Student: Which surface of the target, a bacterial phosphohydrolase, does this antibody Fv cover?

Target: MSEVPLTSTVTCPNCGKKTEETMPEDSCQYFWECPHCGEVLKAKQEDCCVFCSYGDTACPPVQQDQHCC

Starting Fv: VH: EVQLVESGPALVKPTQTLTLTCSFSGFSLTDKYIIISWIRQPPGKALEWLALIVSFRTSDYITYSSSLKTRLTISKDTSKSQVVLTMTNMDPVDTATYYCARISTSRISGPFYVDLWGRGTLVTVSS VL: QPVLTQPPSASGTPGQRVTISCSGSSSKFGHDYVSWYQQVPGTAPKLLIYGNSKRASGVPDRFSGSKSATSASLAISGLQSEDEADYYCAAFDFSDDVVLVFGGGTKLTVL

The two are predicted to dock like this:
């Protein structure tokens, strides 16, 4: 198993608060609900992963040049 | 046992509003990341997706078929384990079997697919 | 809205291998996962294949799926009379709102 970062800090575009999340190791998460304000995010049009869109670290499959969607 | 059961009227007159209820057992809308969808099939014709609802704790994510979205409303009732579809201004071309379906996903991630279908309920729209 | 195109019909004799195609109209189809459903007349559809090539629980290994950038394919080897049914491909599209798209369906006749 290759060592890839499994955490990403998401910045909510609605409330601005930052949340550190543990990402799925072998899949790309598409939706995220802000634990502070309840805003539901989905990946941006060009991405297949909410962490690629709003986090500081990409989903583990993307870090390994794997298909997401 | 995990089940989805559709209920609603078998006969609707043109211009009336259709209300369909999907009742489910063996899982809960309070379980994280439950996705319920409505799909219909006119007799002898293809499956047509109508709407889906992704159930989150404080707010829901809802989408509709672009061609029908002005006529459709989907909602949930968590306490009754139900999802409701409303379709306004019914027409004979809307005669179809209506299915409730669950979309399987792990932590709201792909691949997405329909993993559970209700048995369907036939709705006839007749003048 | 994306379109998934299937041949309207297919046929084969018992023991043969039949393939059913599903082509996507979107330039991003190569990144989509495809699922396949079997519908015996008078019944609800049931899942056969998800994630392009993974079989659902209880589905015989003579059913298989594959995917390229522009097309998906369902193959049925060792064709049996009970395989006579309608077959649908489907994919989720994420280009804007999340939507589910079905192909037009393929009626498989076992001769």
């Amino acid at each position: 198993m290759s060592e890839v970062p499994l955490t990403s800090t998401v910045t909510c575009p609605n409330c601005g608060k930052k949340t550190e999340e543990t990402m799925p190791e072998d899949s790309c998460q598409y939706f995220w609900e802000c634990p502070h304000c309840g805003e539901v995010l989905k990946a941006k049009q060009e991405d297949c992963c909410v962490f690629c869109s709003y986090g500081d670290t990409a989903c583990p499959p993307v870090q390994q040049d794997q298909h997401c969607c | 046992e995990v089940q989805l059961v559709e209920s609603g009227p078998a006969l609707v007159k043109p211009t009336q509003t259709l209300t369909l209820t999907c009742s489910f057992s063996g899982f809960s809308l309070t379980d994280k990341y439950i996705i319920i969808s409505w799909i219909r099939q006119p007799p002898g014709k293809a499956l047509e997706w109508l709407a889906l609802i992704v159930s989150f704790r404080t707010s829901d994510y809802i989408t509709y078929s672009s061609s029908l979205k002005t006529r459709l409303t989907i909602s949930k009732d968590t306490s009754k384990s139900q999802v409701v579809l409303t379709m306004t201004n019914m027409d004979p071309v809307d005669t179809a079997t209506y299915y409730c379906a669950r979309i399987s996903t792990s932590r709201i991630s792909g691949p997405f697919y329909v993993d559970l279908w209700g048995r369907g309920t036939l709705v006839t729209v007749s003048s | 809205q994306p379109v998934l195109t299937q041949p309207p019909s297919a046929s084969g004799t018992p023991g043969q291998r039949v393939t059913i195609s599903c082509s996507g109209s979107s330039s991003k189809f190569g990144h989509d996962y495809v699922s396949w459903y079997q519908q015996v007349p008078g019944t609800a559809p049931k899942l056969l294949i998800y994630g392009n090539s993974k079989r659902a629980s209880g589905v015989p290994d003579r059913f298989s799926g594959s995917k390229s950038a522009t097309s998906a394919s369902l193959a049925i080897s060792g064709l049996q009379s009970e395989d006579e049914a309608d077959y649908y491909c489907a994919a989720f599209d994420f280009s804007d709102d999340v939507v589910l798209v079905f192909g037009g369906g393929t009626k498989l006749t076992v001769l």

Tutor: It covers the aromatic pair Tyr30 and Phe31, nearby strand residues Glu33, Val40 and Lys42, and the tail around Cys69. None of these binders has been made or tested, so structures and binding effects alike are predictions. Antibody residues carry HC or LC, for heavy or light chain, and are numbered sequentially along each; unprefixed residues are the target's. The reference is the best design so far.

Student: Rank HC Ser59→Ala, HC Ser109→Asp and LC Gly30→Lys, together, against the starting reference.

Tutor: They look equivalent in predicted binding, so the reference stays. HC Ala59 loses the hydroxyl that bonds to the Gly38 backbone, HC Asp109 leaves Cys28, and LC Lys30 finds no lasting partner. HC Ile108 also loses its backbone bond to Tyr30, but new contacts, including HC Tyr33 against Gln29, may compensate.

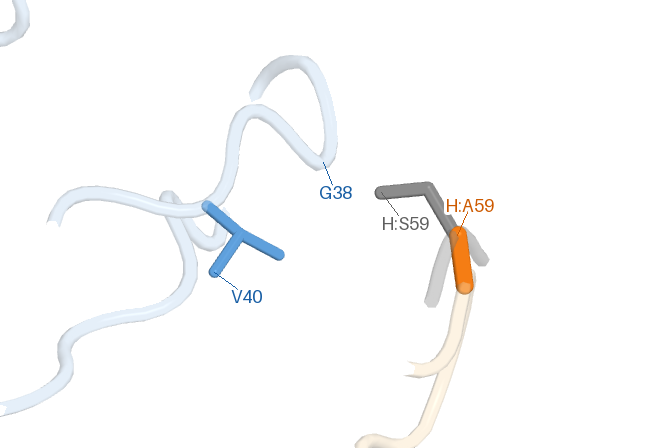
HC Ser59→Ala near Gly38 and Val40, with the old side chain gray, the new one orange and target residues blue. These views use one predicted model apiece and draw its polar contacts as dashes; a bond that most other predictions lack is treated as absent in the text.

Student: How would you categorise HC Tyr61→Leu, HC Ser109→Phe and HC Phe112→Tyr?

Tutor: As sharply reducing predicted affinity. In the reference, HC Tyr61 lies against Phe31 and Lys42, HC Ser109 against Cys28, and HC Phe112 against the aromatic pair. This candidate cannot be placed reliably on the target, so contacts cannot explain the drop.

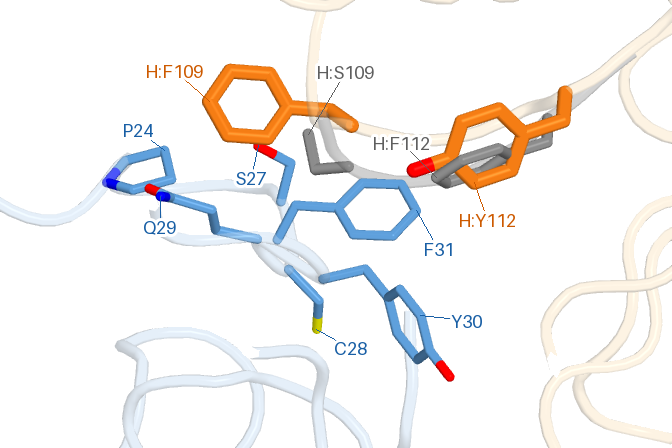
HC Ser109→Phe and HC Phe112→Tyr, with Cys28, Tyr30 and Phe31.

Student: Do HC Ile108→Leu and LC Ser95→Asp improve or worsen binding?

Tutor: Neither; the prediction is neutral, and they are not kept. In CDR-H3, leucine preserves isoleucine's backbone hydrogen bond to Tyr30 and its packing against Phe31. LC Asp95 adds a backbone bond to Gln45, without evident benefit.

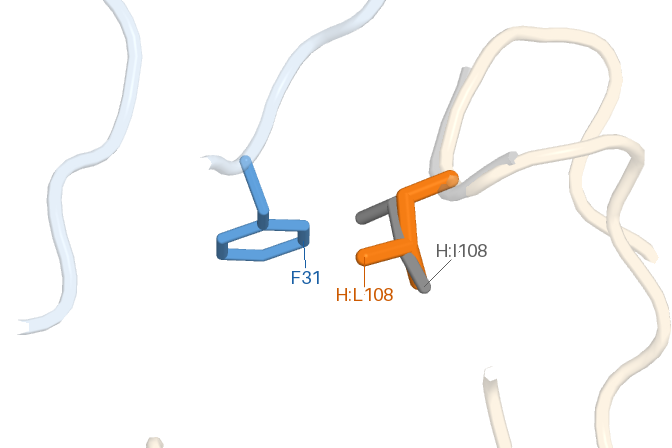
HC Ile108→Leu beside Phe31.

Student: After HC Ser59→Pro, HC Ile108→Val and HC Gly110→Ser, how well does the Fv bind?

Tutor: Less well than before, by prediction. HC Pro59 gives up the bond to Gly38, while HC Val108 loses both the Tyr30 bond and the Phe31 packing. HC Ser110 only grazes Cys28 and the tail. Loosening CDR-H2 and CDR-H3 together may be the cause.

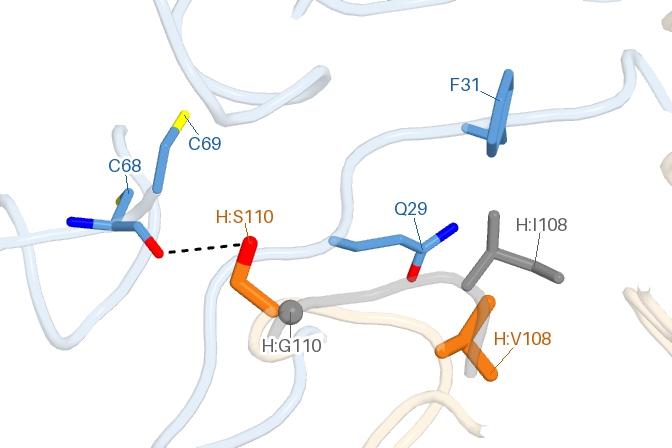
HC Ile108→Val and HC Gly110→Ser, with Gln29, Phe31, Cys68 and Cys69.

Student: If a candidate with HC Ile108→Ala and LC Ser95→Val were built, would it beat the reference?

Tutor: Probably not; they are expected to be even. HC Ala108 still bonds to the Tyr30 backbone and touches Phe31, suggesting that backbone placement matters more here than bulk. LC Val95, like serine, merely brushes Gln45.

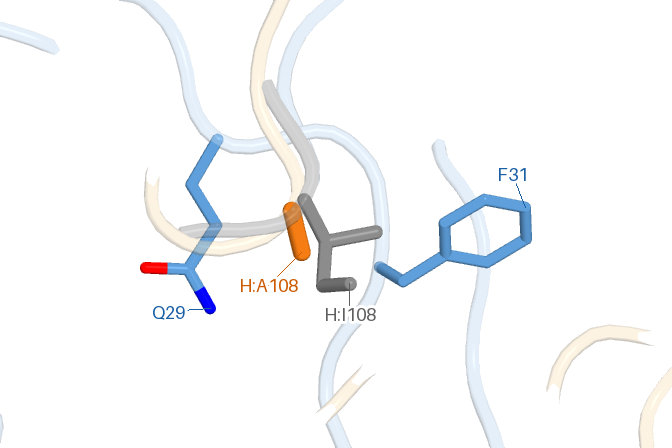
HC Ile108→Ala near Gln29 and Phe31.

Student: True or false: HC Arg57→Pro, HC Asp60→Ser and LC Phe94→Tyr weaken binding.

Tutor: False; predicted binding strengthens, and this becomes the reference. LC Tyr94, in CDR-L3, keeps a ring against Tyr30 and adds a backbone bond to Gln45. HC Pro57, lacking an amide hydrogen, loses a backbone bond to Glu33, but HC Ser59 gains a bond to that glutamate. HC Ser60 skims Val40. Proline may steady CDR-H2, though no swap is isolated.

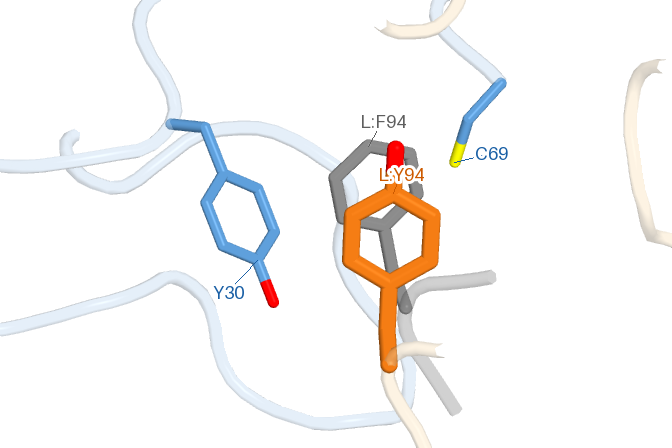
LC Phe94→Tyr with Tyr30 and Cys69.

Student: Which binds more strongly, this reference or a candidate with HC Tyr33→Phe and LC Asp96→Leu?

Tutor: The reference, as computed. In CDR-H1, HC Phe33 still meets Gln29 but loses the Phe31 contact and, having no hydroxyl, the bond to the Tyr30 backbone. LC Leu96 retains the backbone bond to Lys42 but removes a negative charge near that lysine. Either change could matter.

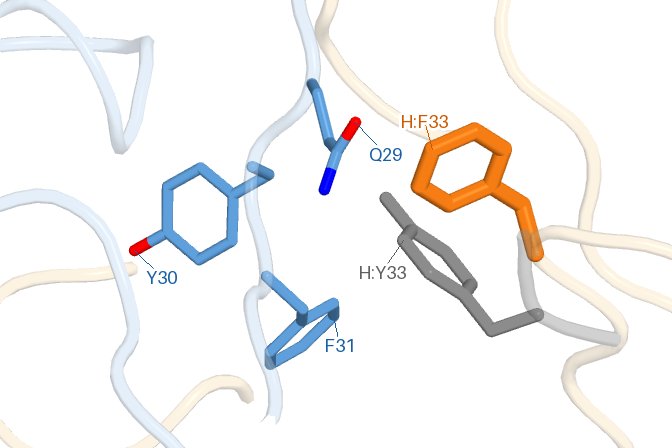
HC Tyr33→Phe with Gln29, Tyr30 and Phe31.

Student: Are HC Ile35→Leu and HC Thr58→Arg affinity-enhancing, reducing or neutral?

Tutor: Enhancing, in the prediction, and both carry forward. HC Thr58 hydrogen-bonds to Glu33; the longer arginine bonds to it through the backbone, lies along Glu33 and Cys37, and reaches the backbones of Pro35 and His36 with further hydrogen bonds. That reach plausibly helps, while HC Leu35 gives up only a faint touch on Phe31.

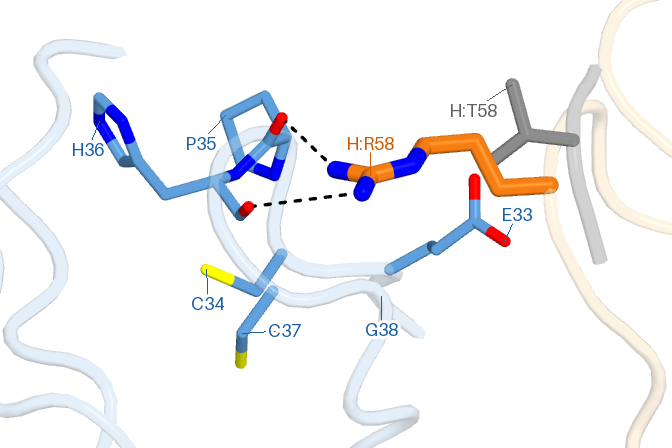
HC Thr58→Arg beside the stretch from Glu33 to Gly38.

Student: Can you tell me whether HC Val54→Leu, HC Ile108→Leu and LC Val98→Met help or hurt?

Tutor: They look neutral for modelled binding, so the reference stands. HC Leu54 stays against Phe31. HC Leu108 adds Phe31 packing and the Tyr30 backbone bond, which isoleucine lacks in this reference, and HC Arg107 forms a salt bridge with Asp26. LC Met98 keeps Phe31 but loses Tyr30, perhaps offsetting those gains.

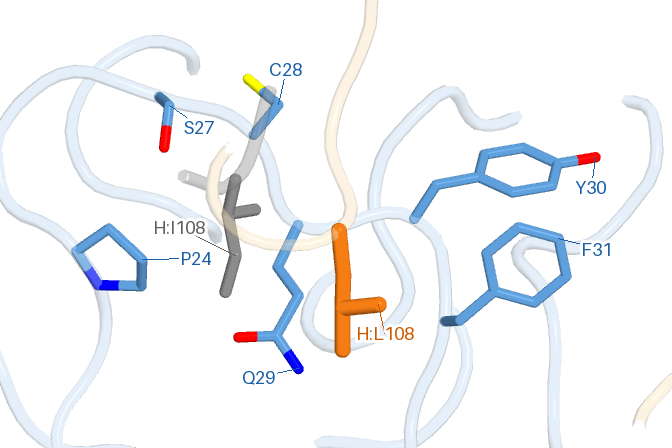
HC Ile108→Leu with Gln29, Tyr30 and Phe31.

Student: How does binding fare after HC Arg58→Val, HC Tyr61→Ser and LC Tyr33→Asn?

Tutor: It is predicted to be far weaker. All three side chains shrink: HC Val58 holds only Glu33, HC Ser61 scarcely reaches Phe31 and Lys42, and LC Asn33, in CDR-L1, lets go of Cys69. A new salt bridge from LC Asp97 to Lys42 apparently cannot replace so much packing.

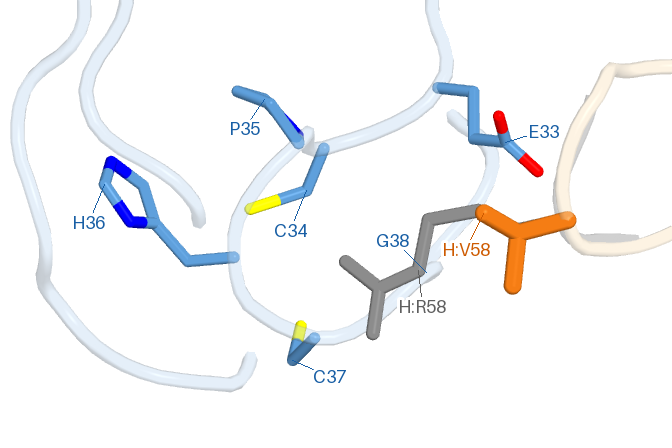
HC Arg58→Val alongside residues Glu33 through Gly38.

Student: Would a candidate carrying HC Pro57→Ile and LC Asp96→Thr outdo the reference?

Tutor: Probably not; it is expected to fall short. HC Ile57 restores a backbone bond to Glu33 and LC Thr96 keeps the one to Lys42, but the Fv shifts, parting HC Ile108 from Gln29 and HC Ser109 from Ser27. Losing proline's rigidity or aspartate's charge might be responsible.

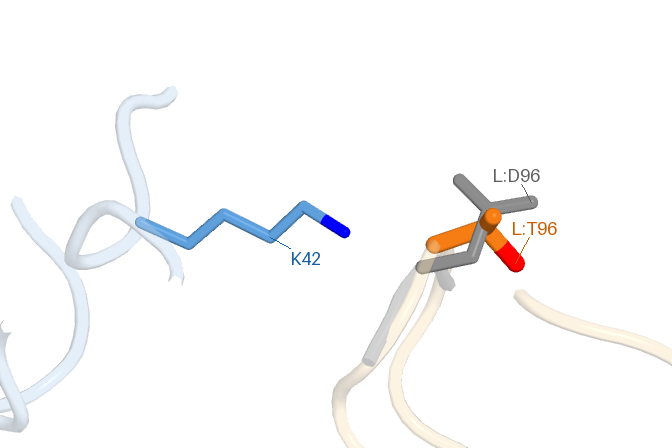
LC Asp96→Thr beside Lys42.

Student: True or false: HC Ser109→Thr with LC Tyr94→Arg makes a weaker binder.

Tutor: False; computed binding hardly shifts, and neither is kept. HC Thr109 loses serine's hydrogen bonds to Ser27 and Cys28. LC Arg94 still rests against Tyr30, and both its backbone and LC Lys28 gain bonds to Gln45, which may balance the loss.

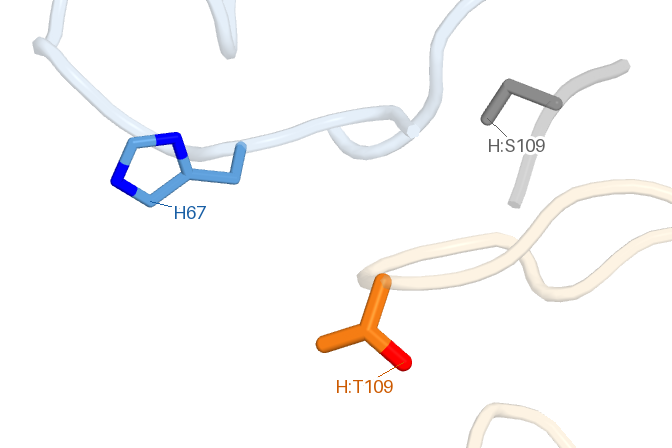
HC Ser109→Thr with His67, the old binder overlaid on the new pose.

Student: How do HC Arg58→Leu, HC Ile108→Leu and LC Lys28→Asn rank against the reference?

Tutor: The candidate appears stronger in the prediction and takes over. HC Leu58 keeps the backbone bond to Glu33 and fits against Glu33, Pro35 and Gly38, suggesting that this patch needs coverage more than positive charge. HC Leu108 trades Gln29 for Phe31 and the Tyr30 backbone, although earlier candidates containing it only tie. LC Asn28, like lysine, hardly meets Gln45.

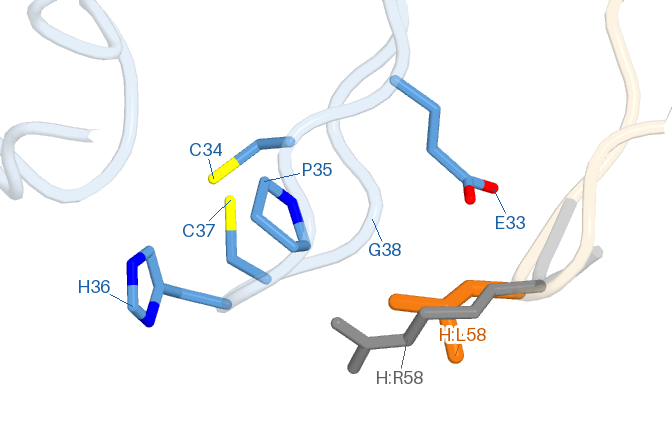
HC Arg58→Leu with Glu33, Pro35 and Gly38.

Student: Which category fits HC Arg107→Tyr with HC Gly110→Ile?

Tutor: Affinity-enhancing, as modelled, so both join the reference. HC Tyr107 takes over arginine's contact with Pro24, and aromatic rings generally sit well on proline. Where glycine just brushes Cys28, HC Ile110 sets a hydrophobic side chain against Tyr30 and Cys69. Together they seem to outweigh HC Ser109's lost hydrogen bonds to Ser27, Cys28 and Gln29.

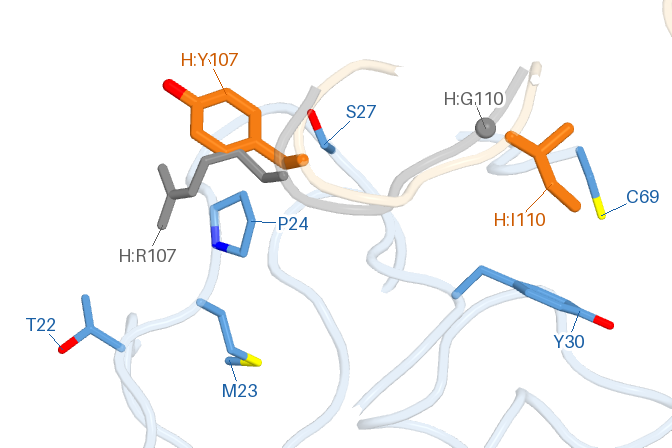
HC Arg107→Tyr and HC Gly110→Ile, with Pro24, Tyr30 and Cys69.

Student: Does binding improve or worsen with HC Phe56→Ser, HC Leu108→Tyr and HC Ser109→Gly?

Tutor: It is predicted to worsen greatly. The reference has HC Phe56 across Phe31, Glu33 and Val40, HC Leu108 on Phe31, and HC Ser109 on Cys28. Removing one ring, crowding in another or loosening CDR-H3 could each hurt, but without a dependable structure that remains conjecture.

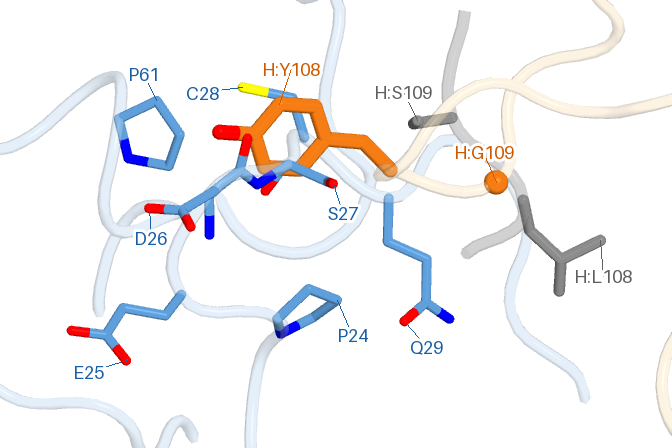
HC Leu108→Tyr and HC Ser109→Gly near Pro24 through Gln29, the candidate overlaid on the earlier design's pose.

Student: After HC Ile110→Met and LC Tyr33→Met, how well does it bind?

Tutor: About as well as before, by prediction, so the reference holds. HC Met110, also hydrophobic, covers Tyr30 and Cys69 as isoleucine does. LC Met33 loses tyrosine's contact with Cys69, perhaps tolerably because CDR-H3 also reaches it.

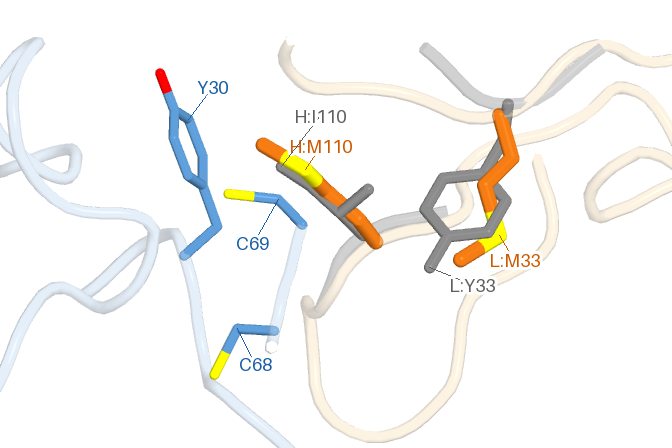
HC Ile110→Met and LC Tyr33→Met, with Tyr30, Cys68 and Cys69.

Student: Suppose HC Ser59→Tyr, HC Tyr61→Leu and LC Tyr94→Trp were built in. Would that beat the reference?

Tutor: Probably not; it is expected to fall far short. HC Tyr59 keeps the backbone bond to Glu33 and leans on Gly38, but loses serine's side-chain bonds to both. HC Leu61 touches Phe31 without reaching Lys42. LC Trp94 remains on Tyr30, so the contacts point tentatively to CDR-H2.

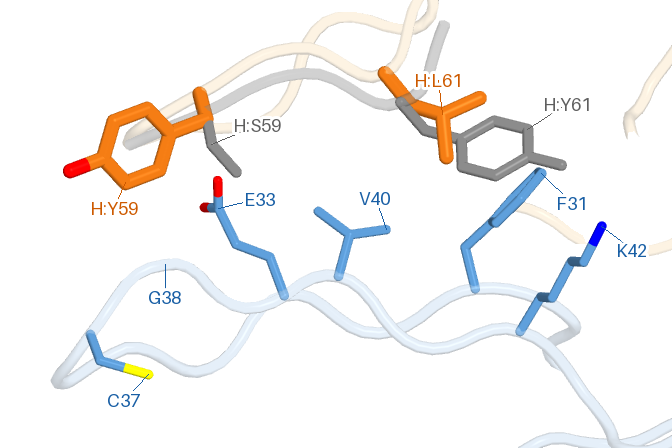
HC Ser59→Tyr and HC Tyr61→Leu, with Phe31, Glu33, Gly38 and Lys42.

Student: Which design is best overall?

Tutor: The one with HC Leu35, Pro57, Leu58, Ser60, Tyr107, Leu108 and Ile110 in its heavy chain, plus LC Asn28 and LC Tyr94. Its predicted binding is far better than the starting Fv's, and its interface is confidently modelled.

Final Fv: VH: EVQLVESGPALVKPTQTLTLTCSFSGFSLTDKYILISWIRQPPGKALEWLALIVSFPLSSYITYSSSLKTRLTISKDTSKSQVVLTMTNMDPVDTATYYCARISTSYLSIPFYVDLWGRGTLVTVSS VL: QPVLTQPPSASGTPGQRVTISCSGSSSNFGHDYVSWYQQVPGTAPKLLIYGNSKRASGVPDRFSGSKSATSASLAISGLQSEDEADYYCAAFDYSDDVVLVFGGGTKLTVL

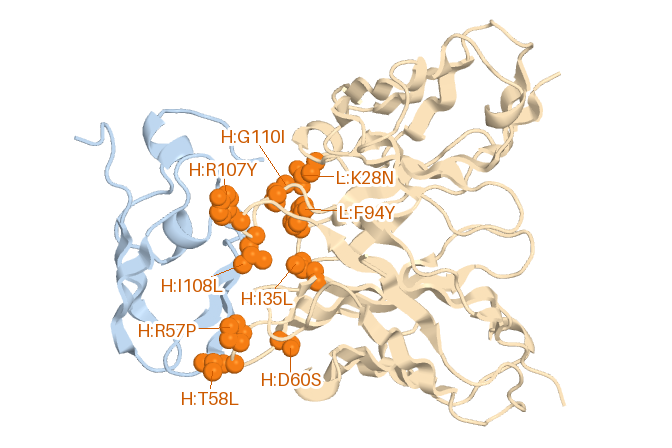
The whole final complex, with the target pale blue, the binder pale orange and side chains that differ from the start as orange spheres.

Student: What does this target want from a binder?

Tutor: The predictions favor hydrophobic and aromatic cover for Tyr30 and Phe31, supplied by HC Val54, HC Phe56, HC Tyr61, HC Leu108, HC Phe112, LC Tyr94 and LC Val98. They also favor isoleucine or methionine at HC 110, spanning Tyr30 and Cys69, alongside HC Tyr107 on Pro24. Around Glu33, they prefer HC Pro57, a leucine at HC 58 that reaches Pro35, and a small hydrogen-bonding serine at HC 59. LC Ser95 and LC Asp96 hold Gln45 and Lys42 through backbone bonds.

They argue against replacing HC Tyr61, since every candidate that does so falls far behind, and more tentatively against removing the ring of HC Phe56, the hydroxyl of HC Tyr33 or the charge of LC Asp96. Because the swaps come in groups, each of these preferences is an inference.